Side-chain swaps in a minibinder for a bacterial hydrogenase maturation protease

A protein surface that mixes hydrocarbon with charged and polar groups poses a chemical problem. Burying the hydrocarbon is favorable, but stripping water from the rest is costly unless the binder supplies new partners. Here the surface belongs to a bacterial hydrogenase maturation protease, and the binder is an 89-residue miniprotein. All structures and binding outcomes below come from computation, and none is a measurement.

The target sequence is: MAVVGVGQELNGDDAAGVRVARALLKRQRAGSSDAPRPAPFSLLVVEAAHAPENCTGAVRRFAPDLVLVVDAAEMGDPPGTIRWLDWREAAGFDASTHTLSVSMLARYLIAELSCEVGVIGIQVQNTSLGAPVSPPVRRAIGSVCRGLTTLLLGVHAPSTPGEA

The starting binder is: SRERRRRNFKLIIQILILIIQLDGGEDRESIIEKIKKVLKKFKKEFKGNDDDIKKIMKKVLKAIEKGGDTDKLIELLNKLRQRILRQIQ

This is the structural model for those sequences.
Amino acid sequence: MAVVGVGQELNGDDAAGVRVARALLKRQRAGSSDAPRPAPFSLLVVEAAHAPENCTGAVRRFAPDLVLVVDAAEMGDPPGTIRWLDWREAAGFDASTHTLSVSMLARYLIAELSCEVGVIGIQVQNTSLGAPVSPPVRRAIGSVCRGLTTLLLGVHAPSTPGEA
Amino acid sequence: SRERRRRNFKLIIQILILIIQLDGGEDRESIIEKIKKVLKKFKKEFKGNDDDIKKIMKKVLKAIEKGGDTDKLIELLNKLRQRILRQIQ
């Protein structure tokens, strides 16, 4: 399982995916120091930022079965709206601040790894250079990070054969 | 199967997003329709015989029919998510 945060931190709400990934990494590091237990389920978290092509080596070496991409998007919704997107549809919702589209990243990873790719889109309000993350997007970042922490980190499943 | 694990995991993430949207104050009627669509798709595609998942799904649909109690709906959706997660793990 890999989580990939994409976006340009300098462009306001376009930082959303990177901020989710950074917050999740911080929680992963804090949790891992408590007890060295066999994990029935492995997780890679990557801050891919504005250059997601630079993370492909690390993701390929980890060889996940499922990749979640967290990305800022223009979806025509109220700011801070969170959607699950098919990666093929993500090309229609890409924010204009990225050099590589999420759909192109997904296509590359699927070709290399035969993995599944899912996209969590966060509706932007302001992506101007130097803008802060807007309040509704900041709340959405917190909500997504808490949800992923609970799903991926907060549920430390017992060592069951069904996970292997 | 590997395909079943991937479908169940995708469903769990969809349920998680619906819970986040309910807690975040999005329009409840819109979210309720999304919940119905997700459960209908899951019922069609899920061929497992887990009676506990089927029971929780019925409780979710019943809570939707009664209306009013968002906290109960969130509780039931969390139970559903946790039960499906156990089948993946």
């Amino acid at each position: 399982m890999a989580v990939v945060g994409v976006g340009q931190e300098l462009n306001g709400d376009d930082a959303a995916g990177v901020r989710v990934a950074r917050a999740l990494l911080k929680r992963q590091r804090a949790g891992s120091s408590d007890a060295p237990r066999p994990a029935p389920f492995s997780l890679l978290v990557v801050e891919a930022a504005h250059a997601p092509e630079n993370c492909t080596g690390a993701v390929r070496r980890f060889a996940p079965d499922l990749v979640l991409v967290v990305d800022a998007a223009e979806m025509g919704d109220p700011p801070g709206t969170i959607r699950w997107l098919d990666w093929r549809e993500a090309a229609g919702f890409d924010a204009s601040t990225h050099t590589l589209s999420v759909s192109m990243l997904a296509r590359y990873l699927i070709a290399e790894l035969s993995c599944e790719v899912g996209v969590i889109g966060i509706q932007v309000q302001n992506t101007s250079l130097g803008a802060p993350v807007s309040p509704p997007v900041r709340r959405a970042i917190g909500s997504v990070c808490r949800g992923l922490t609970t799903l991926l980190l907060g549920v430390h499943a017992p060592s069951t054969p069904g996970e292997a | 199967s590997r395909e079943r694990r991937r479908r169940n995991f995708k469903l769990i993430i969809q349920i998680l997003i619906l819970i986040i949207q309910l807690d975040g104050g999005e329009d409840r009627e819109s979210i309720i329709e999304k919940i119905k669509k997700v459960l209908k798709k899951f019922k069609k595609e899920f061929k497992g015989n887990d009676d506990d998942i089927k029971k929780i799904m019925k409780k979710v649909l019943k809570a939707i029919e009664k209306g009013g109690d968002t906290d109960k709906l969130i509780e039931l959706l969390n139970k559903l998510r946790q039960r499906i997660l156990r089948q993946i793990q």

Each mutant is made from the best design so far, the incumbent, and is compared with it. The starting binder, which the model cannot place reliably on the target, is the first incumbent.

Mutant 1. The binder's first helix receives methionine in place of Arg2 and alanine in place of Leu16. Neither old residue has contacts that can be assigned. With both swaps applied, predicted binding is about the same. The mutant also lacks a dependable position on the target, so the comparison says little about either residue. Neither swap is kept.

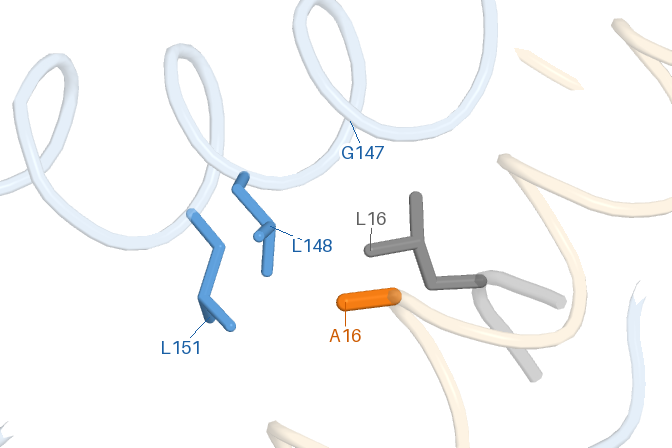
Alanine in place of binder Leu16 near target Gly147, Leu148 and Leu151, with the old side chain gray, the new one orange and target residues blue. Here and below, any dashes link polar atoms that lie close in one sampled model; some don't hold up in repeat predictions, and the text doesn't count them.

Mutant 2. A binder loop receives glutamine in place of Glu26, whose contacts are likewise unknown. Predicted affinity goes up. The binder now settles into a defined position, with Gln26 packing against target Thr81 and hydrogen bonding to it. An amide is probably easier to bring against this strand than a carboxylate, because it gives up water more cheaply and can donate hydrogen bonds as well as accept them. This mutant becomes the incumbent.

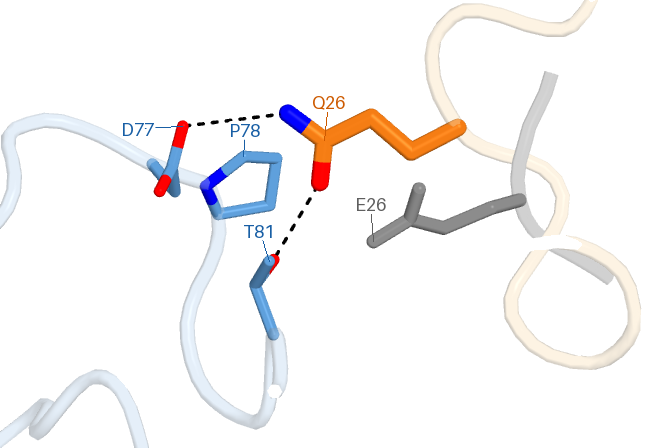
Glutamine in place of binder Glu26, with target Asp77, Pro78 and Thr81.

Mutant 3. The first helix receives threonine in place of Lys10, which lies against target Glu116 and forms a salt bridge with it. The swap is expected to leave binding essentially unchanged. Thr10 hydrogen bonds to the same glutamate and touches target Trp84, while binder Asn78 meets target Thr150. These contacts may offset the lost ion pair. The incumbent stands.

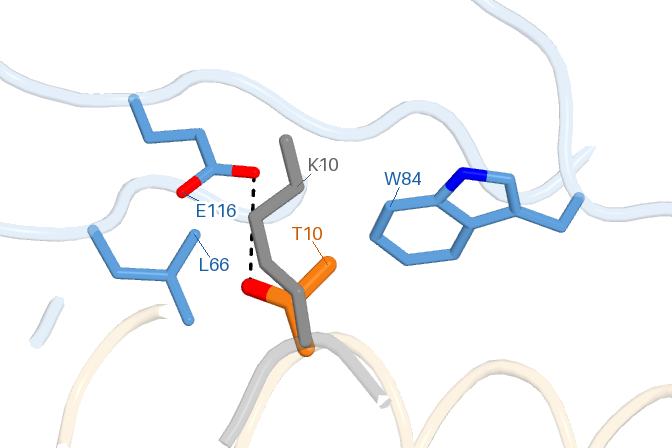
Threonine in place of binder Lys10, with target Leu66, Trp84 and Glu116.

Mutant 4. The fourth helix receives threonine in place of Ile88, which has no lasting contact with the target. Binding holds steady in the model. Thr88 is no more engaged, and a few new contacts elsewhere bring no clear benefit. The position seems to lie outside the interface, and the swap is set aside.

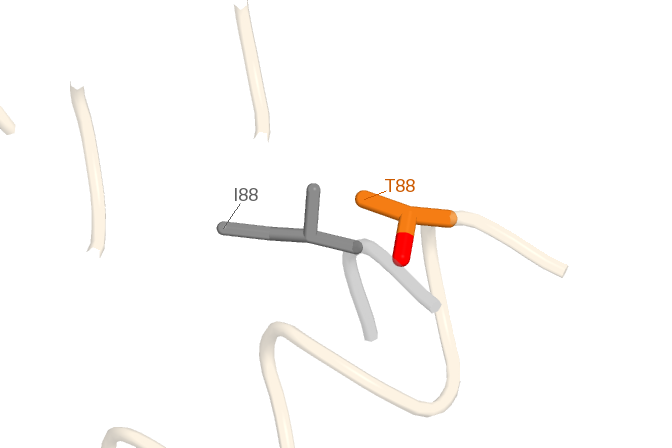
Threonine in place of binder Ile88, with no target residue near enough to draw.

Mutant 5. The first helix receives leucine in place of Phe9 and threonine in place of Lys10. The phenylalanine rests on target Met1, Phe41 and Leu66, and the lysine pairs with target Glu116. With the two swaps applied, predicted binding is enhanced. Leu9 touches target Phe41, Thr10 touches target Trp84, and binder Arg2 gains a hydrogen bond to the backbone of target Leu113. Threonine alone made little difference in mutant 3, which points to leucine, by itself or in combination, as the useful change. Both swaps pass into the new incumbent.

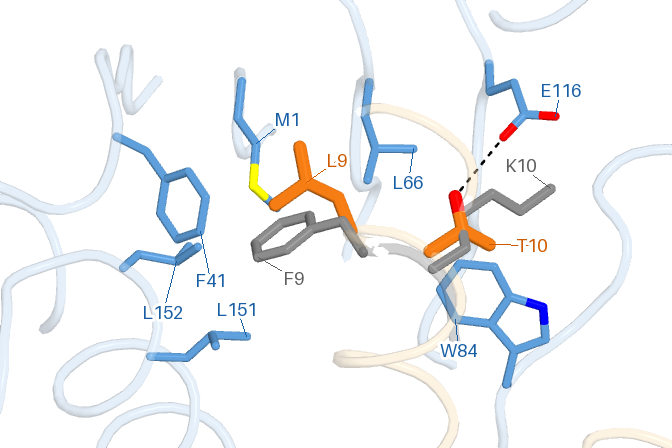
Leucine and threonine in place of binder Phe9 and Lys10, with target Met1, Phe41, Leu66, Trp84 and Glu116.

Mutant 6. The first helix receives tyrosine in place of Arg5, which forms a salt bridge with target Asp65. Predicted affinity goes up sharply. Tyr5 packs against that aspartate, and the salt bridge passes to binder Arg6, which leaves target Glu116. Binder Ile74 meets target Thr150, while Arg2 loses its backbone hydrogen bond. Tyrosine plausibly supplies a broad packing surface while freeing the carboxylate for a better placed arginine. This mutant takes over as incumbent.

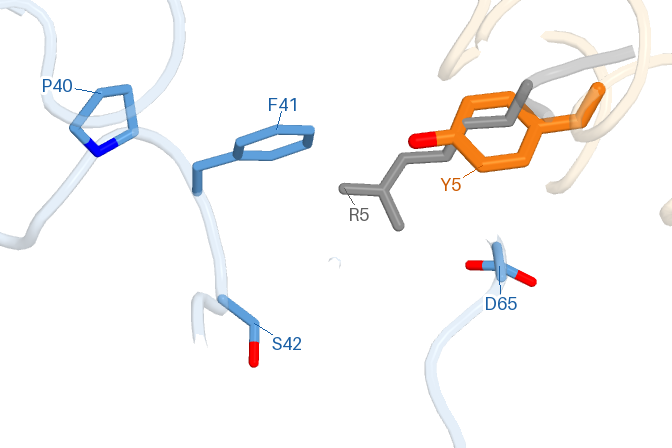
Tyrosine in place of binder Arg5, with target Pro40, Phe41, Ser42 and Asp65.

Mutant 7. The far end of the first helix receives asparagine in place of Gly24, which makes no persistent contact. The swap is expected to strengthen binding. Asn24 hydrogen bonds to the backbone of target Gly80 and packs against target Ile82 and Ala140. Nearby, binder Ile20 gains target Val144 and Gly147, and binder Asp23 hydrogen bonds to target Ser143. The small amide probably fills space that glycine leaves empty and secures this end of the helix. The swap joins the incumbent.

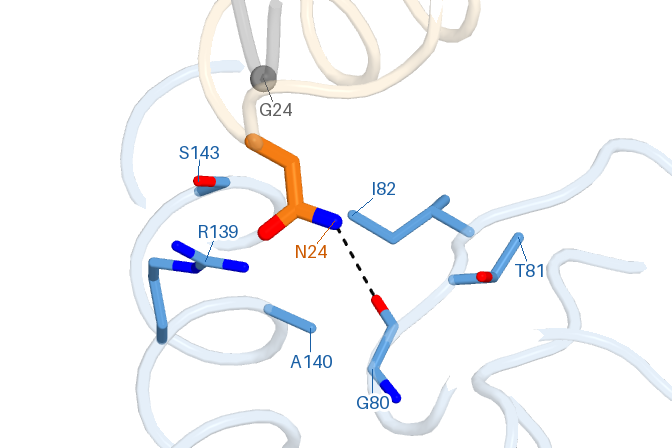
Asparagine in place of binder Gly24, with target Gly80, Ile82, Ala140 and Ser143.

Mutant 8. Phenylalanine returns in place of Leu9, which in the incumbent now touches target Met1, Phe41 and Leu66. Binding drops in the model. The ring reaches the same three residues, but binder Arg2, Tyr5 and Arg6 each lose an interaction with target Asp65. The larger side chain may push the start of the helix out of position. This comparison isolates position 9, and leucine stays.

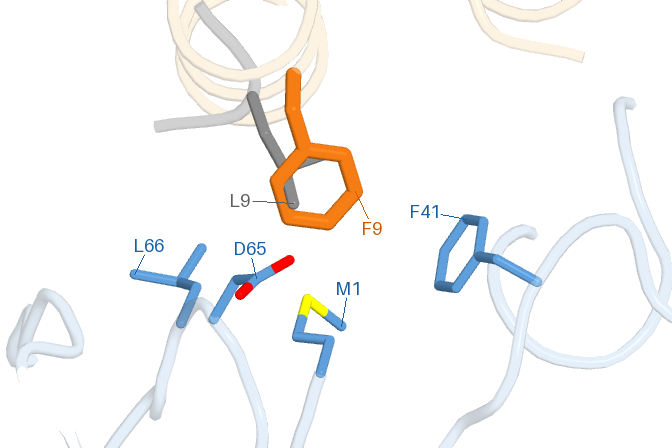
Phenylalanine in place of binder Leu9, with target Met1, Phe41, Asp65 and Leu66.

Mutant 9. The second helix receives glutamate in place of Lys34, which has no regular partner on the target. With the charge reversed, predicted binding is maintained. Glu34 finds no partner either, so charge at this position seems to matter little. The incumbent is unchanged.

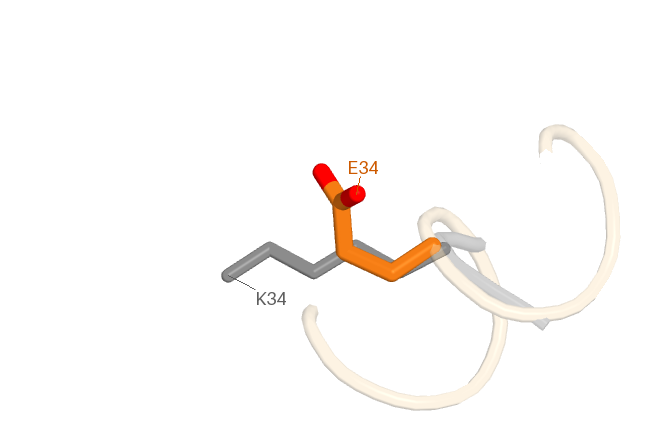
Glutamate in place of binder Lys34, with no target residue near enough to draw.

Mutant 10. The first helix receives glutamate in place of Gln14, which leans on target Trp84. Predicted affinity stays about the same. Glu14 keeps that contact and adds a hydrogen bond to the tryptophan, which also trades binder Thr10 for Ile13 as a neighbor. The new bond may only repay the cost of partly desolvating a charge. Glutamine remains.

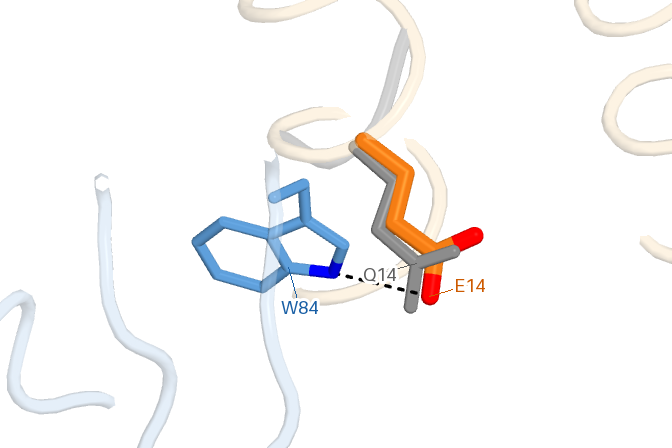
Glutamate in place of binder Gln14, with target Trp84.

Mutant 11. The first helix receives valine in place of Ile20, which lies along a target helix at Ser143, Val144 and Gly147. The expectation is that binding hardly changes. Val20, one carbon shorter, keeps the first two contacts and misses the glycine. Either branched side chain appears to cover enough of this surface, and the incumbent retains isoleucine.

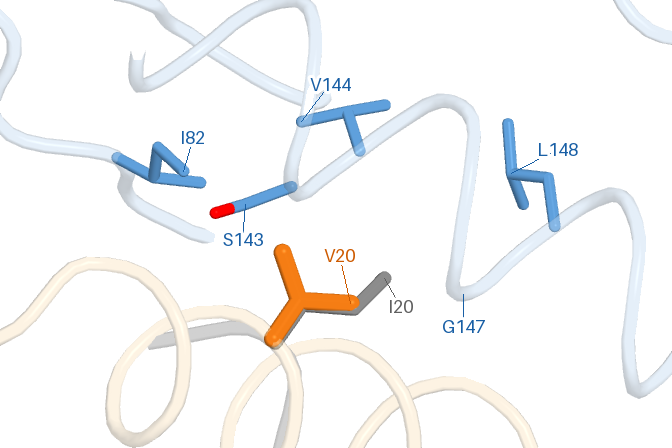
Valine in place of binder Ile20, with target Ser143, Val144 and Gly147.

Mutant 12. The first helix receives asparagine in place of Arg6, which packs and forms a salt bridge with target Asp65 and hydrogen bonds to the backbone of target Ser114. Binding drops steeply in the model. Asn6 hydrogen bonds to the aspartate and touches target Leu66, but the binder shifts, and its Ile13 leaves target Met1 and Leu66. A short, neutral amide apparently cannot replace the charge and reach of arginine. The swap is discarded.

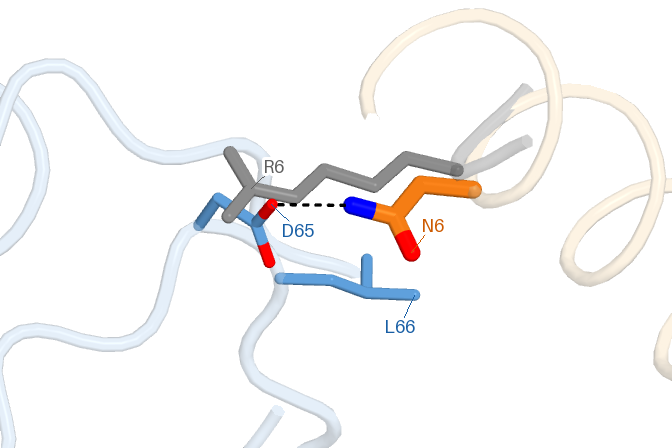
Asparagine in place of binder Arg6, with target Asp65 and Leu66.

Mutant 13. Methionine goes in place of Leu9, the binder residue seated among target Met1, Phe41 and Leu66. With this swap applied, predicted binding is greatly reduced. Met9 touches only the phenylalanine, and binder Arg6 loses its salt bridge to target Asp65. Since methionine is also hydrophobic and of similar volume, shape is the likely issue: a flexible, unbranched chain fits less well than leucine's fork. The incumbent stands.

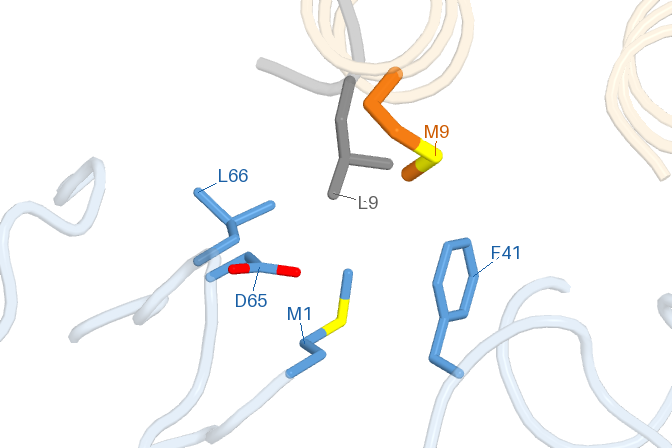
Methionine in place of binder Leu9, with target Met1, Phe41, Asp65 and Leu66.

Mutant 14. The fourth helix receives lysine in place of Arg81, which packs against target Pro40 and Phe41 and hydrogen bonds to the proline's backbone. Predicted affinity goes down. Lys81 keeps the phenylalanine but turns to target Leu151, touching it and bonding to its backbone, while binder Ile74 loses that leucine. The charge is conserved, so arginine's advantage probably lies in its length and flat guanidinium group. Arginine stays.

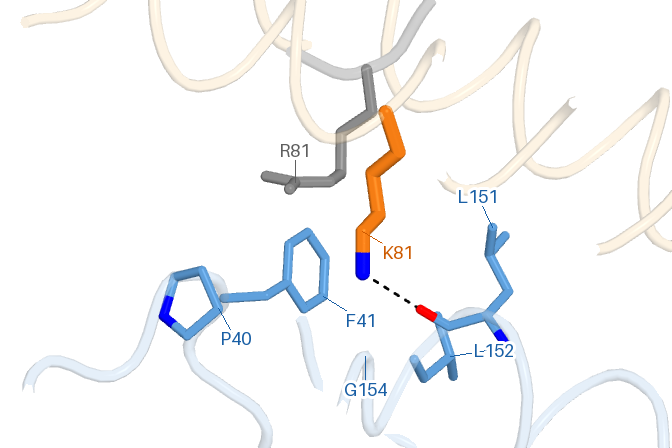
Lysine in place of binder Arg81, with target Pro40, Phe41 and Leu151.

Mutant 15. Tyrosine goes in place of Leu9, again at the binder's contact with target Met1, Phe41 and Leu66. The swap is expected to weaken binding. Tyr9 touches all three, yet the binder moves, and its Tyr5 and Arg6 no longer pack against target Asp65. Taken with mutants 8 and 13, this suggests that compact, branched leucine fills the site without disturbing the neighboring polar contacts. Tyrosine is not adopted.

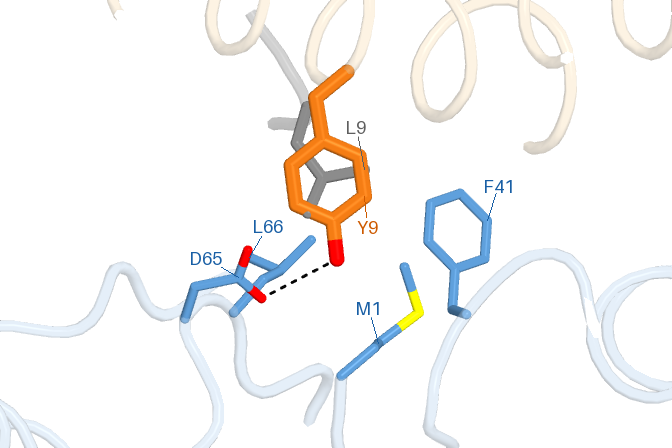
Tyrosine in place of binder Leu9, with target Met1, Phe41, Asp65 and Leu66.

Mutant 16. The first helix receives valine in place of Arg2, which forms a salt bridge with target Asp65. Modelled binding falls sharply. Valine finds no stable contact, binder Arg6 loses its own salt bridge, and binder Leu9 and Ile13 part from target Met1. Arg2 therefore seems to steady the contacts that follow it along the helix. The incumbent keeps it.

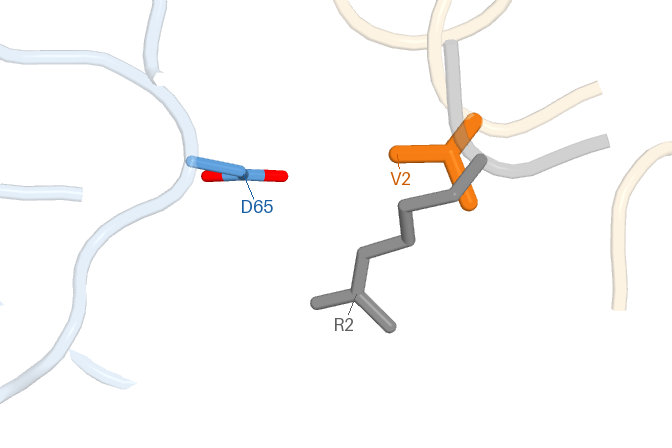
Valine in place of binder Arg2, with target Asp65.

Mutant 17. The loop receives serine in place of Gln26, which in the incumbent packs against target Thr81 and Ile82 and hydrogen bonds to the latter's backbone. With serine present, predicted binding is reduced. Ser26 makes no lasting contact, and binder Ile20 and Asp23 lose interactions with the target helix. Serine is probably too short to reach the strand. Together with mutant 2, this argues for a long, neutral hydrogen-bonding side chain, and glutamine remains.

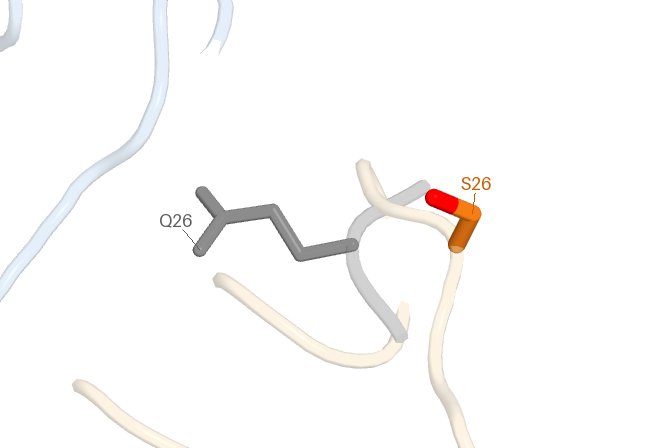
Serine in place of binder Gln26, with no target residue near enough to draw.

Mutant 18. Alanine goes in place of Arg2, one of the binder's two ionic partners for target Asp65. Predicted affinity goes down markedly. Ala2 only grazes target Pro40, and the binder shifts, carrying its Tyr5 from the aspartate to target Pro40 and Phe41. Alanine suits helices well, so the loss it shares with valine most likely reflects the missing long, charged side chain. Methionine's apparent harmlessness in mutant 1 is weak evidence against this, since that binder had no defined interface to lose. The swap is discarded.

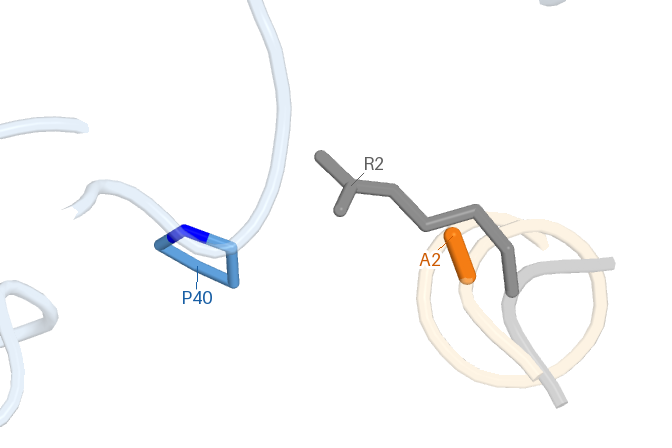
Alanine in place of binder Arg2, with target Pro40.

The best design overall is mutant 7, which carries Tyr5, Leu9, Thr10, Asn24 and Gln26. Its predicted binding is far better than that of the start, and the model places its interface with confidence.

Its sequence is: SRERYRRNLTLIIQILILIIQLDNGQDRESIIEKIKKVLKKFKKEFKGNDDDIKKIMKKVLKAIEKGGDTDKLIELLNKLRQRILRQIQ

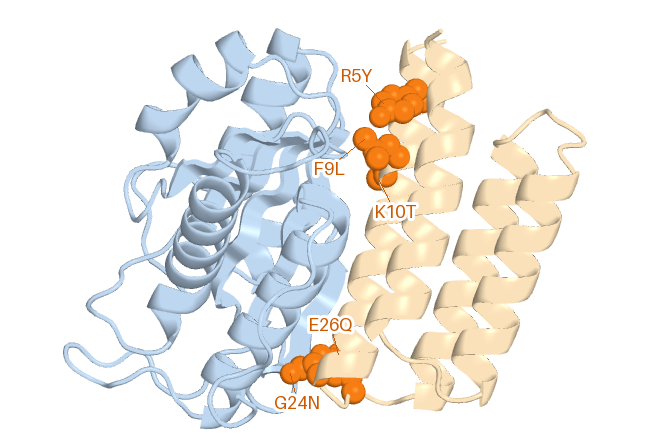
The final complex, with the target pale blue, the binder pale orange and the side chains that differ from the start as orange spheres.

The predictions favor a helix with a hydrophobic middle and polar anchors at both ends. At one end, target Asp65 calls for arginines at binder positions 2 and 6, with tyrosine packing beside it at 5. Next, target Met1, Phe41 and Leu66 prefer leucine at binder position 9. Binder Ile13, Leu16, Ile17 and Ile20 continue the nonpolar face across the target's strands and helix, although only Ile20 is tested alone, and it tolerates valine. At the other end, target Gly80 to Ile82 favor neutral amides at binder positions 24 and 26. From the fourth helix, binder Arg81 holds the target's Pro40 and Phe41.

The predictions disfavor small neutral residues at binder positions 2 and 6, aromatic rings or methionine at 9, glycine at 24, glutamate or serine at 26, and lysine at 81. Positions 14, 34 and 88 appear tolerant of the swaps tried, but offer no predicted gain.